The starting design was a 63-residue helical minibinder, modelled with its second and third helices lying against a mostly helical face of its target, a STAS/SEC14 domain-containing protein from Bacteroidota.

Target sequence, possibly one domain of the protein: MRNFFNKTIKISEEKYYLKVVSEGDRSDFGVVLRNAEKIHNAIQSSKKELILLDYTKTIFKMPHNEAFNLLKVFELKLTDFRKVKMAIIINARTEEIGSFWASICQKRGFDFKIFQDTEEAESWLLAKD

Starting binder: MTLSELLKILKKEARNLNKKFFFDEEYIDEFFDVFKKNYKNYSLEEVKKFYEKNVKIQKKILE

Folding the sequences together gives this model.
Amino acid sequence: MRNFFNKTIKISEEKYYLKVVSEGDRSDFGVVLRNAEKIHNAIQSSKKELILLDYTKTIFKMPHNEAFNLLKVFELKLTDFRKVKMAIIINARTEEIGSFWASICQKRGFDFKIFQDTEEAESWLLAKD
Amino acid sequence: MTLSELLKILKKEARNLNKKFFFDEEYIDEFFDVFKKNYKNYSLEEVKKFYEKNVKIQKKILE
């Protein structure tokens, strides 16, 4: 079965930001990487500098060490992620890995932050500072 | 052999891979702290397999 998971995110251009909605569980780094590449391409084509990621319907079933692999991809290959502010909305079951991933990205200078509340995420994303 | 002893061996190996362009010294310590926490209830054989899988992924990122 080829590549069913490539159809598990939808990206739309909103007035002020790119919106990414994710569905389904994530247990394979390859799927996570391919989705990050799609978002990166959308950053390049849309000229938006703000991204809202709605991952509330996604559970990451991956070990925390995979967060380092994704960080390295952002540092070495998907470098336009440094040019954006990104709010990620997660569910409580993903909070530990999400907080860990956000922490290591922030230490490397990425403007990423996680939230469990959509209104909070949007307010932070649209704030001027 | 304990998990801590295995991870010390794997950490030394990972530092050699750092010379091959992926593991930052800042990352290596934090990576293995996370690894130990994640896999404390797994067999040592399983932990080594998880480490080797991660090394393969990191090598692909460098390509």

The binder's Y27, F31 and V34, all in helix 2, gathered around the target's F68. From helix 3, N54 and Q58 hydrogen-bonded to the target's N69, while I57 and I61 reached its F29 and V73. The binder's D24, E30 and K37 added salt bridges to the target's R108, K107 and E96, respectively.

Every structure and effect on binding here is a computed estimate, and none was measured. A script chose the edits and applied them to the best design so far, called the parent.

## F35Y + Y39P

With F35Y + Y39P, binding was expected to decrease relative to the parent. Both helix 2 residues had touched the target's N65, with Y39 hydrogen-bonding to it and also resting against the target's P63. The variant could not be placed reliably. Proline cannot supply that hydrogen bond and tends to disrupt helices, though the added hydroxyl at position 35 may share the blame.

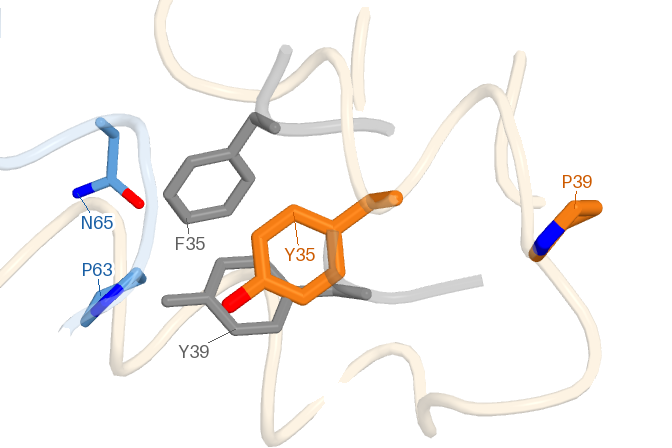
F35Y + Y39P laid onto the parent's pose near target P63 and N65, with old side chains in gray, new ones in orange and target residues in blue. In every panel, a dashed line is a polar contact in that particular model; a bond that most other predictions lack is treated as absent in the text.

## F22H + N54L

Modelling suggested that, upon F22H + N54L, the binder lost affinity. Its loop residue F22 had only grazed the target's K72, whereas N54 had hydrogen-bonded to the target's N69. No dependable arrangement emerged for the variant. Leucine's side chain cannot form hydrogen bonds, a plausible cost that could not be separated from the loop edit.

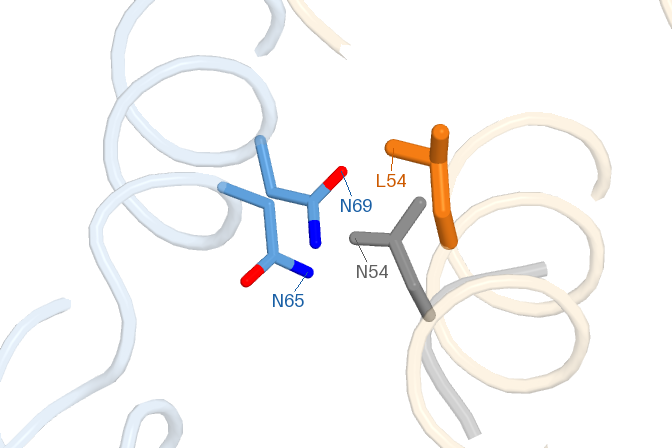
N54L beside the target's N65 and N69.

## N38H

Set against the parent, the N38H variant was predicted to be a roughly equivalent binder. Histidine at this helix 2 position leaned on the target's H64 as asparagine had, suggesting room for a larger polar group. The salt bridge from binder K37 to target E96 disappeared at no evident net cost. The edit was not kept.

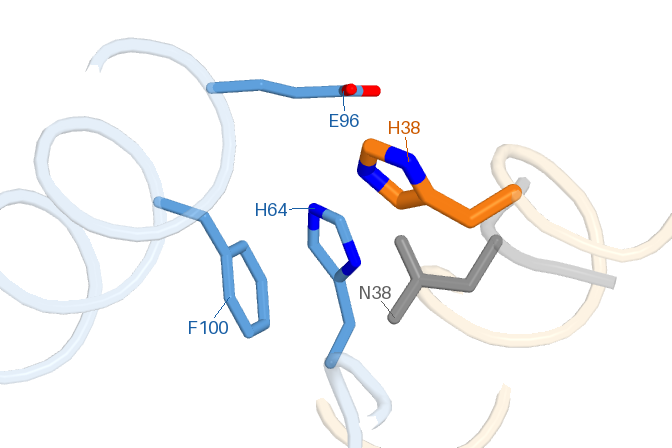
N38H near the target's H64, E96 and F100, with the parent laid onto the new pose.

## S4E + N54K

According to the prediction, the S4E + N54K variant bound worse than the parent. S4, in helix 1, had no lasting contact with the target, so suspicion fell on replacing N54, a partner of the target's N69. Lysine is longer and positively charged, and its side chain cannot accept a hydrogen bond. Any of these could have mattered, but the variant's placement was too uncertain to tell.

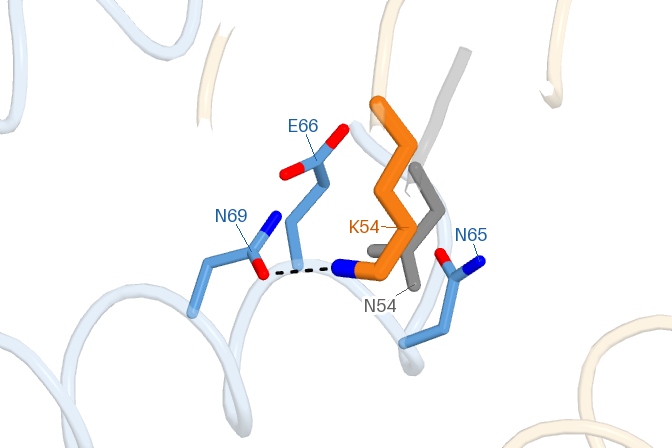
N54K with the target's N65, E66 and N69.

## E30D + F31M

Once E30D + F31M was introduced, binding was expected to fall below the parent's. Both helix 2 residues had lain against the target's F68, and E30 had also paired with the target's K107. No convincing complex was found. Aspartate keeps the charge with less reach, and methionine trades a flat ring for a flexible chain, so either could have loosened this patch.

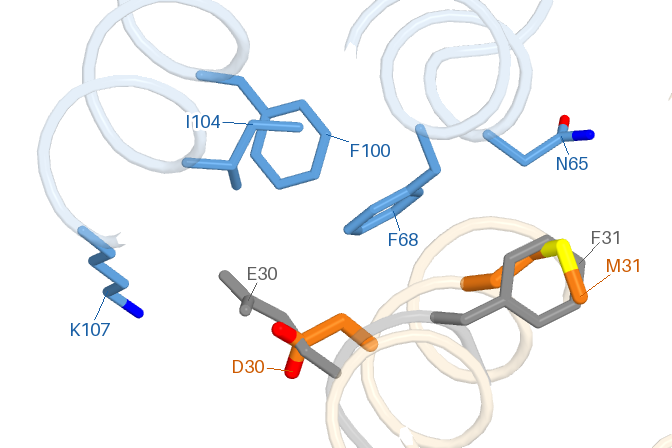
E30D + F31M facing the target's N65, F68, F100, I104 and K107.

## F22D + I57T

Modelling pointed to a loss of affinity upon F22D + I57T. In helix 3, I57 had nestled against the target's F29 and N69, and the smaller, more polar threonine would probably cover that aromatic ring less well. However, the binder's loop also exchanged a ring for a charge, and the variant had no trustworthy pose to show which mattered.

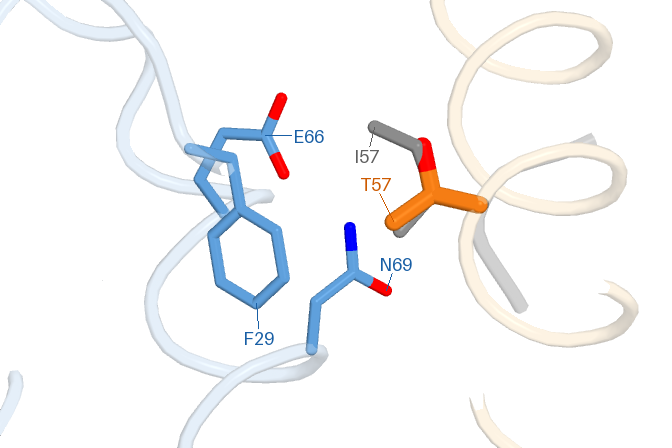
I57T next to the target's F29, E66 and N69.

## N54T + I61V

The N54T + I61V variant was computed to be about as strong a binder as the parent. In helix 3, T54 preserved the hydrogen bond to the target's N69. V61 kept a backbone hydrogen bond to the target's K77 and contact with its V73, while leaving its N69 and K72 for L76. Elsewhere, binder F50 reached target P63 and N65, but binder Q58 lost its bond to target N69. Gains and losses apparently balanced, and the starting design remained the parent.

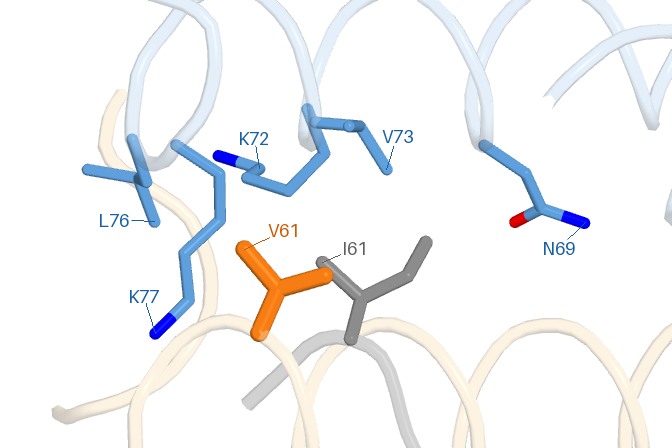
I61V among the target's N69, K72, V73, L76 and K77.

## F31W + N38E

The prediction had F31W + N38E binding better than the parent. In helix 2, the larger W31 maintained contact with the target's N65 and F68 and added a backbone hydrogen bond with that asparagine. Where N38 had simply rested on the target's H64, E38 hydrogen-bonded to it and touched the neighbouring P63. A carboxylate is a good acceptor for histidine, though either edit could have supplied the gain. Both were carried forward.

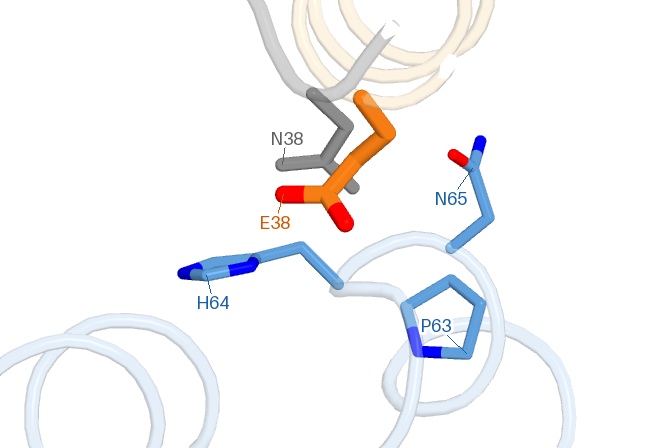
N38E alongside the target's P63, H64 and N65.

## N54D

With N54D, binding was expected to increase over the parent, and the edit was kept. This helix 3 position still hydrogen-bonded to the target's N69, while the binder's W31 lost its backbone bond with the target's N65, so the contacts alone did not explain the gain. Aspartate has nearly the shape of asparagine, and its charge may have made it a stronger hydrogen-bond acceptor.

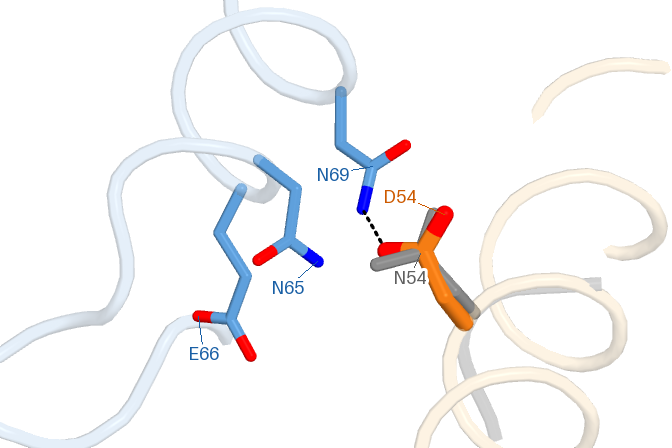
N54D near the target's N65, E66 and N69.

## D24V + Q58K

Modelling suggested that D24V + Q58K cost the binder much of its affinity. In this parent, the loop residue D24 only brushed the target's R108, and Q58 in helix 3 scarcely reached the target's N69. Such light contacts did not account for the variant's lack of a reliable pose. Both edits made the binder more positive, which may have been unwelcome near the target's K72, K77 and R108.

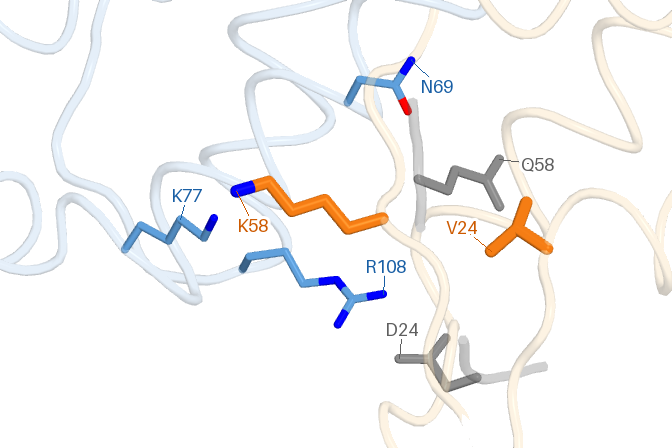
D24V + Q58K laid onto the parent's pose, with the target's N69, K77 and R108.

## Y27E + V34I

Set against the parent, Y27E + V34I was predicted to be a far stronger binder. Y27 had been resting on the target's F68. E27 retained that contact and formed a salt bridge with the target's K72, despite sitting near its like-charged E75. Further along helix 2, I34 kept valine's contacts with target H64, N65 and F100 and, being a carbon larger, also reached F68.

Salt bridges appeared from binder E30 to target R108 and from binder K53 to target E66, and binder W31 hydrogen-bonded to target N69. Better charge pairing and fuller packing may both have helped. This variant became the parent.

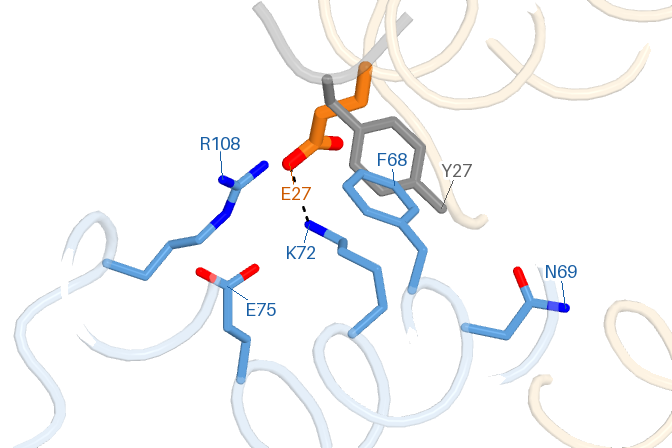
Y27E with the target's F68, N69, K72, E75 and R108.

## N18L + I61T

According to the prediction, N18L + I61T bound better than the parent, and both edits were retained. Position 18, in helix 1, made no consistent target contact before or after. In helix 3, T61 gave up isoleucine's contact with target F29 and its backbone bond to target K77, settling against the target's V73, L76 and K77. The binder's F21 and F22 gained contacts with target L76 and F68, respectively. Leucine favors helices and might have steadied that region, but its effect was not isolated.

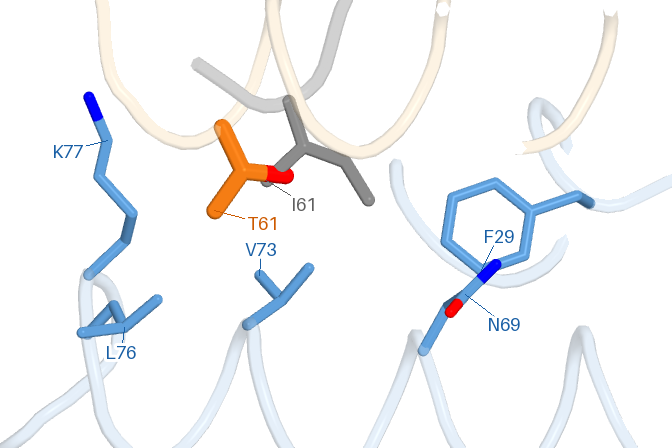
I61T amid the target's F29, N69, V73, L76 and K77.

## E27Y + D54Q

Once E27Y + D54Q was made, binding was expected to drop far below the parent's. The restored tyrosine touched the target's F68 and K72 but could not replace glutamate's salt bridges to its K72 and R108. Q54 kept a hydrogen bond to target N65 but lost the one to N69, and the binder's F21 came away from the target. Removing the acidic groups probably outweighed the contacts that binder Q58 and T61 gained.

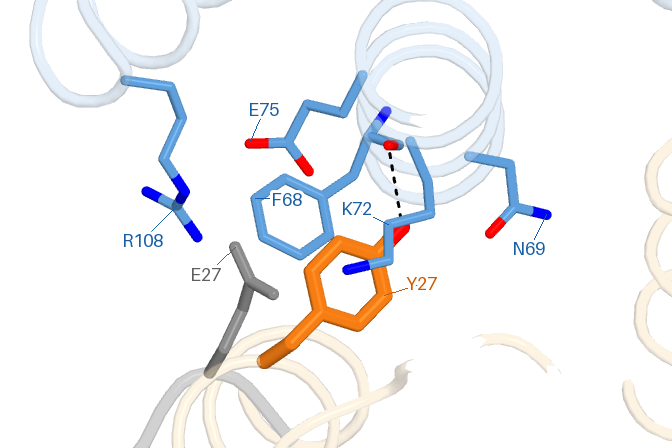
E27Y opposite the target's F68, N69, K72, E75 and R108.

## E63D

Modelling suggested that the binder roughly retained its affinity upon E63D. Its C-terminal glutamate had only skimmed the target's K77, and the shorter aspartate made no persistent contact. With the charge preserved at such a peripheral site, little seemed to be at stake. The parent stayed unchanged.

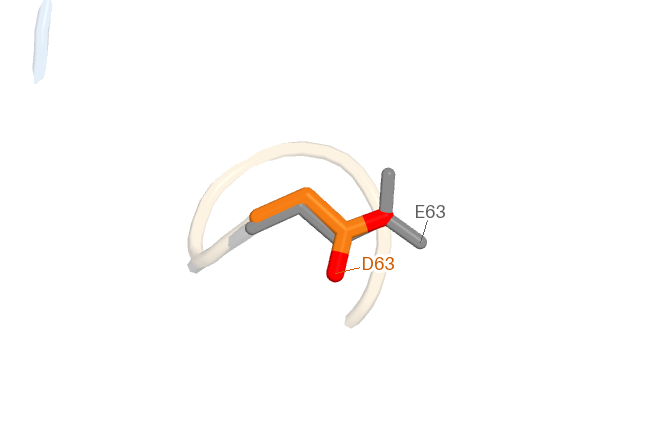
E63D, with no target residue close enough to be drawn.

## E27F + D29K

The E27F + D29K variant was computed to be a far weaker binder than the parent. Phenylalanine removed the charge that had paired with the target's K72 and R108, and the complex could no longer be modelled with confidence. D29, also in helix 2, had no regular target partner, but reversing its charge may have further reduced attraction to that basic patch.

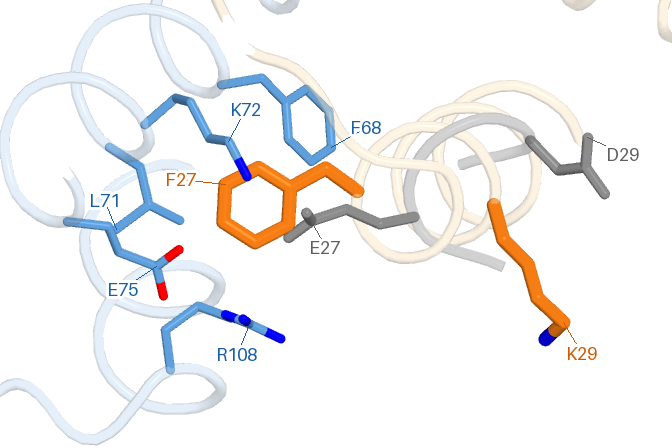
E27F + D29K near the target's F68, L71, K72, E75 and R108.

## E38L + D54T

The prediction had E38L + D54T binding far worse than the parent. L38 still touched the target's P63 but lost the hydrogen bonds to its H64, while T54 held no stable contact. The binder shifted, and its E27 parted from the target's K72. Threonine at 54 had been tolerated earlier in place of asparagine, so the cost here may have come from giving up aspartate, from the leucine, or from both.

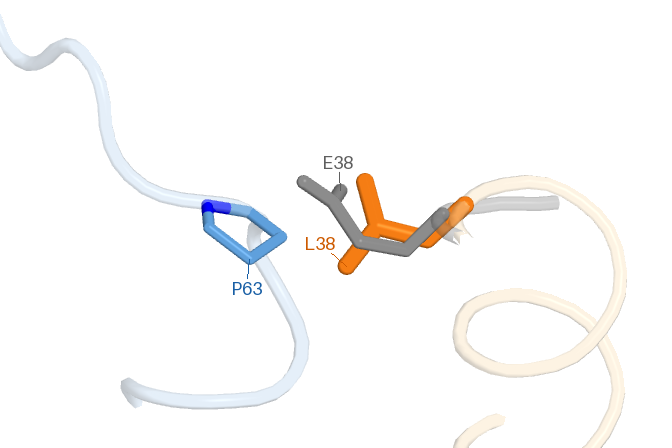
E38L beside the target's P63, with the parent laid onto the new pose.

## W31F + D33S

With W31F + D33S, binding was expected to decrease sharply relative to the parent. W31 had pressed against the target's N65 and F68, hydrogen-bonding to the former's backbone and to target N69, while its helix 2 neighbour D33 had no sustained contact. The variant found no well-defined position. Phenylalanine is smaller than tryptophan and lacks its ring NH, making W31F the likelier cause, though it was not tested alone.

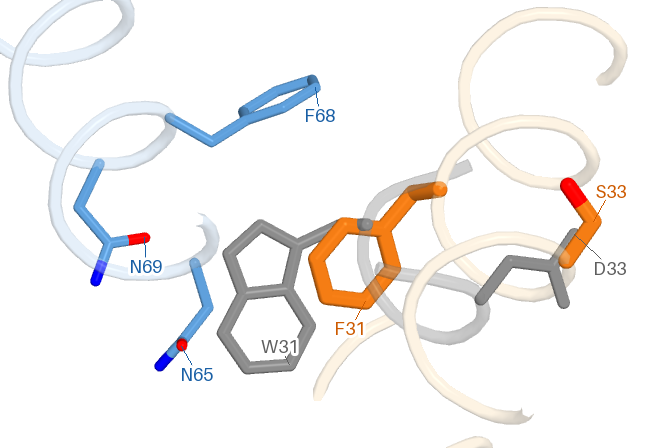
W31F + D33S laid onto the parent's pose, with the target's N65, F68 and N69.

## The best design and what the target wants

The best design combined N18L + Y27E + F31W + V34I + N38E + N54D + I61T. It was predicted to bind far better than the starting design, with a confidently modelled interface.

Final binder: MTLSELLKILKKEARNLLKKFFFDEEEIDEWFDIFKKEYKNYSLEEVKKFYEKDVKIQKKTLE

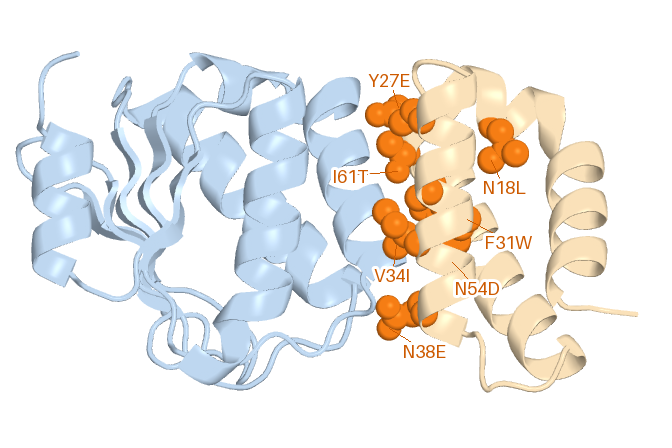
The whole final complex, with the target in pale blue, the binder in pale orange and side chains that differ from the start as orange spheres.

The predictions favor substantial nonpolar side chains around the target's F68: tryptophan at binder position 31, which can also hydrogen-bond, and isoleucine at 34, which also reaches the target's F100. The binder's F21, F22 and I57 extend this packing. Position 61 appears more forgiving, accommodating the branched isoleucine, valine or threonine against the target's V73.

Around that core, they favor well-placed acids on the binder: glutamates at 27 and 30 for the target's K72 and R108, glutamate at 38 for its H64, and aspartate at 54 for its N65 and N69. Only the aspartate's benefit was isolated, so the other preferences are inferred from paired edits and contacts.

With that caveat, the predictions argue against aromatic rings at binder position 27, smaller side chains at 31, leucine at 38 or 54, long side chains at 54, proline at 39, and added positive charge facing the target's lysines and arginine.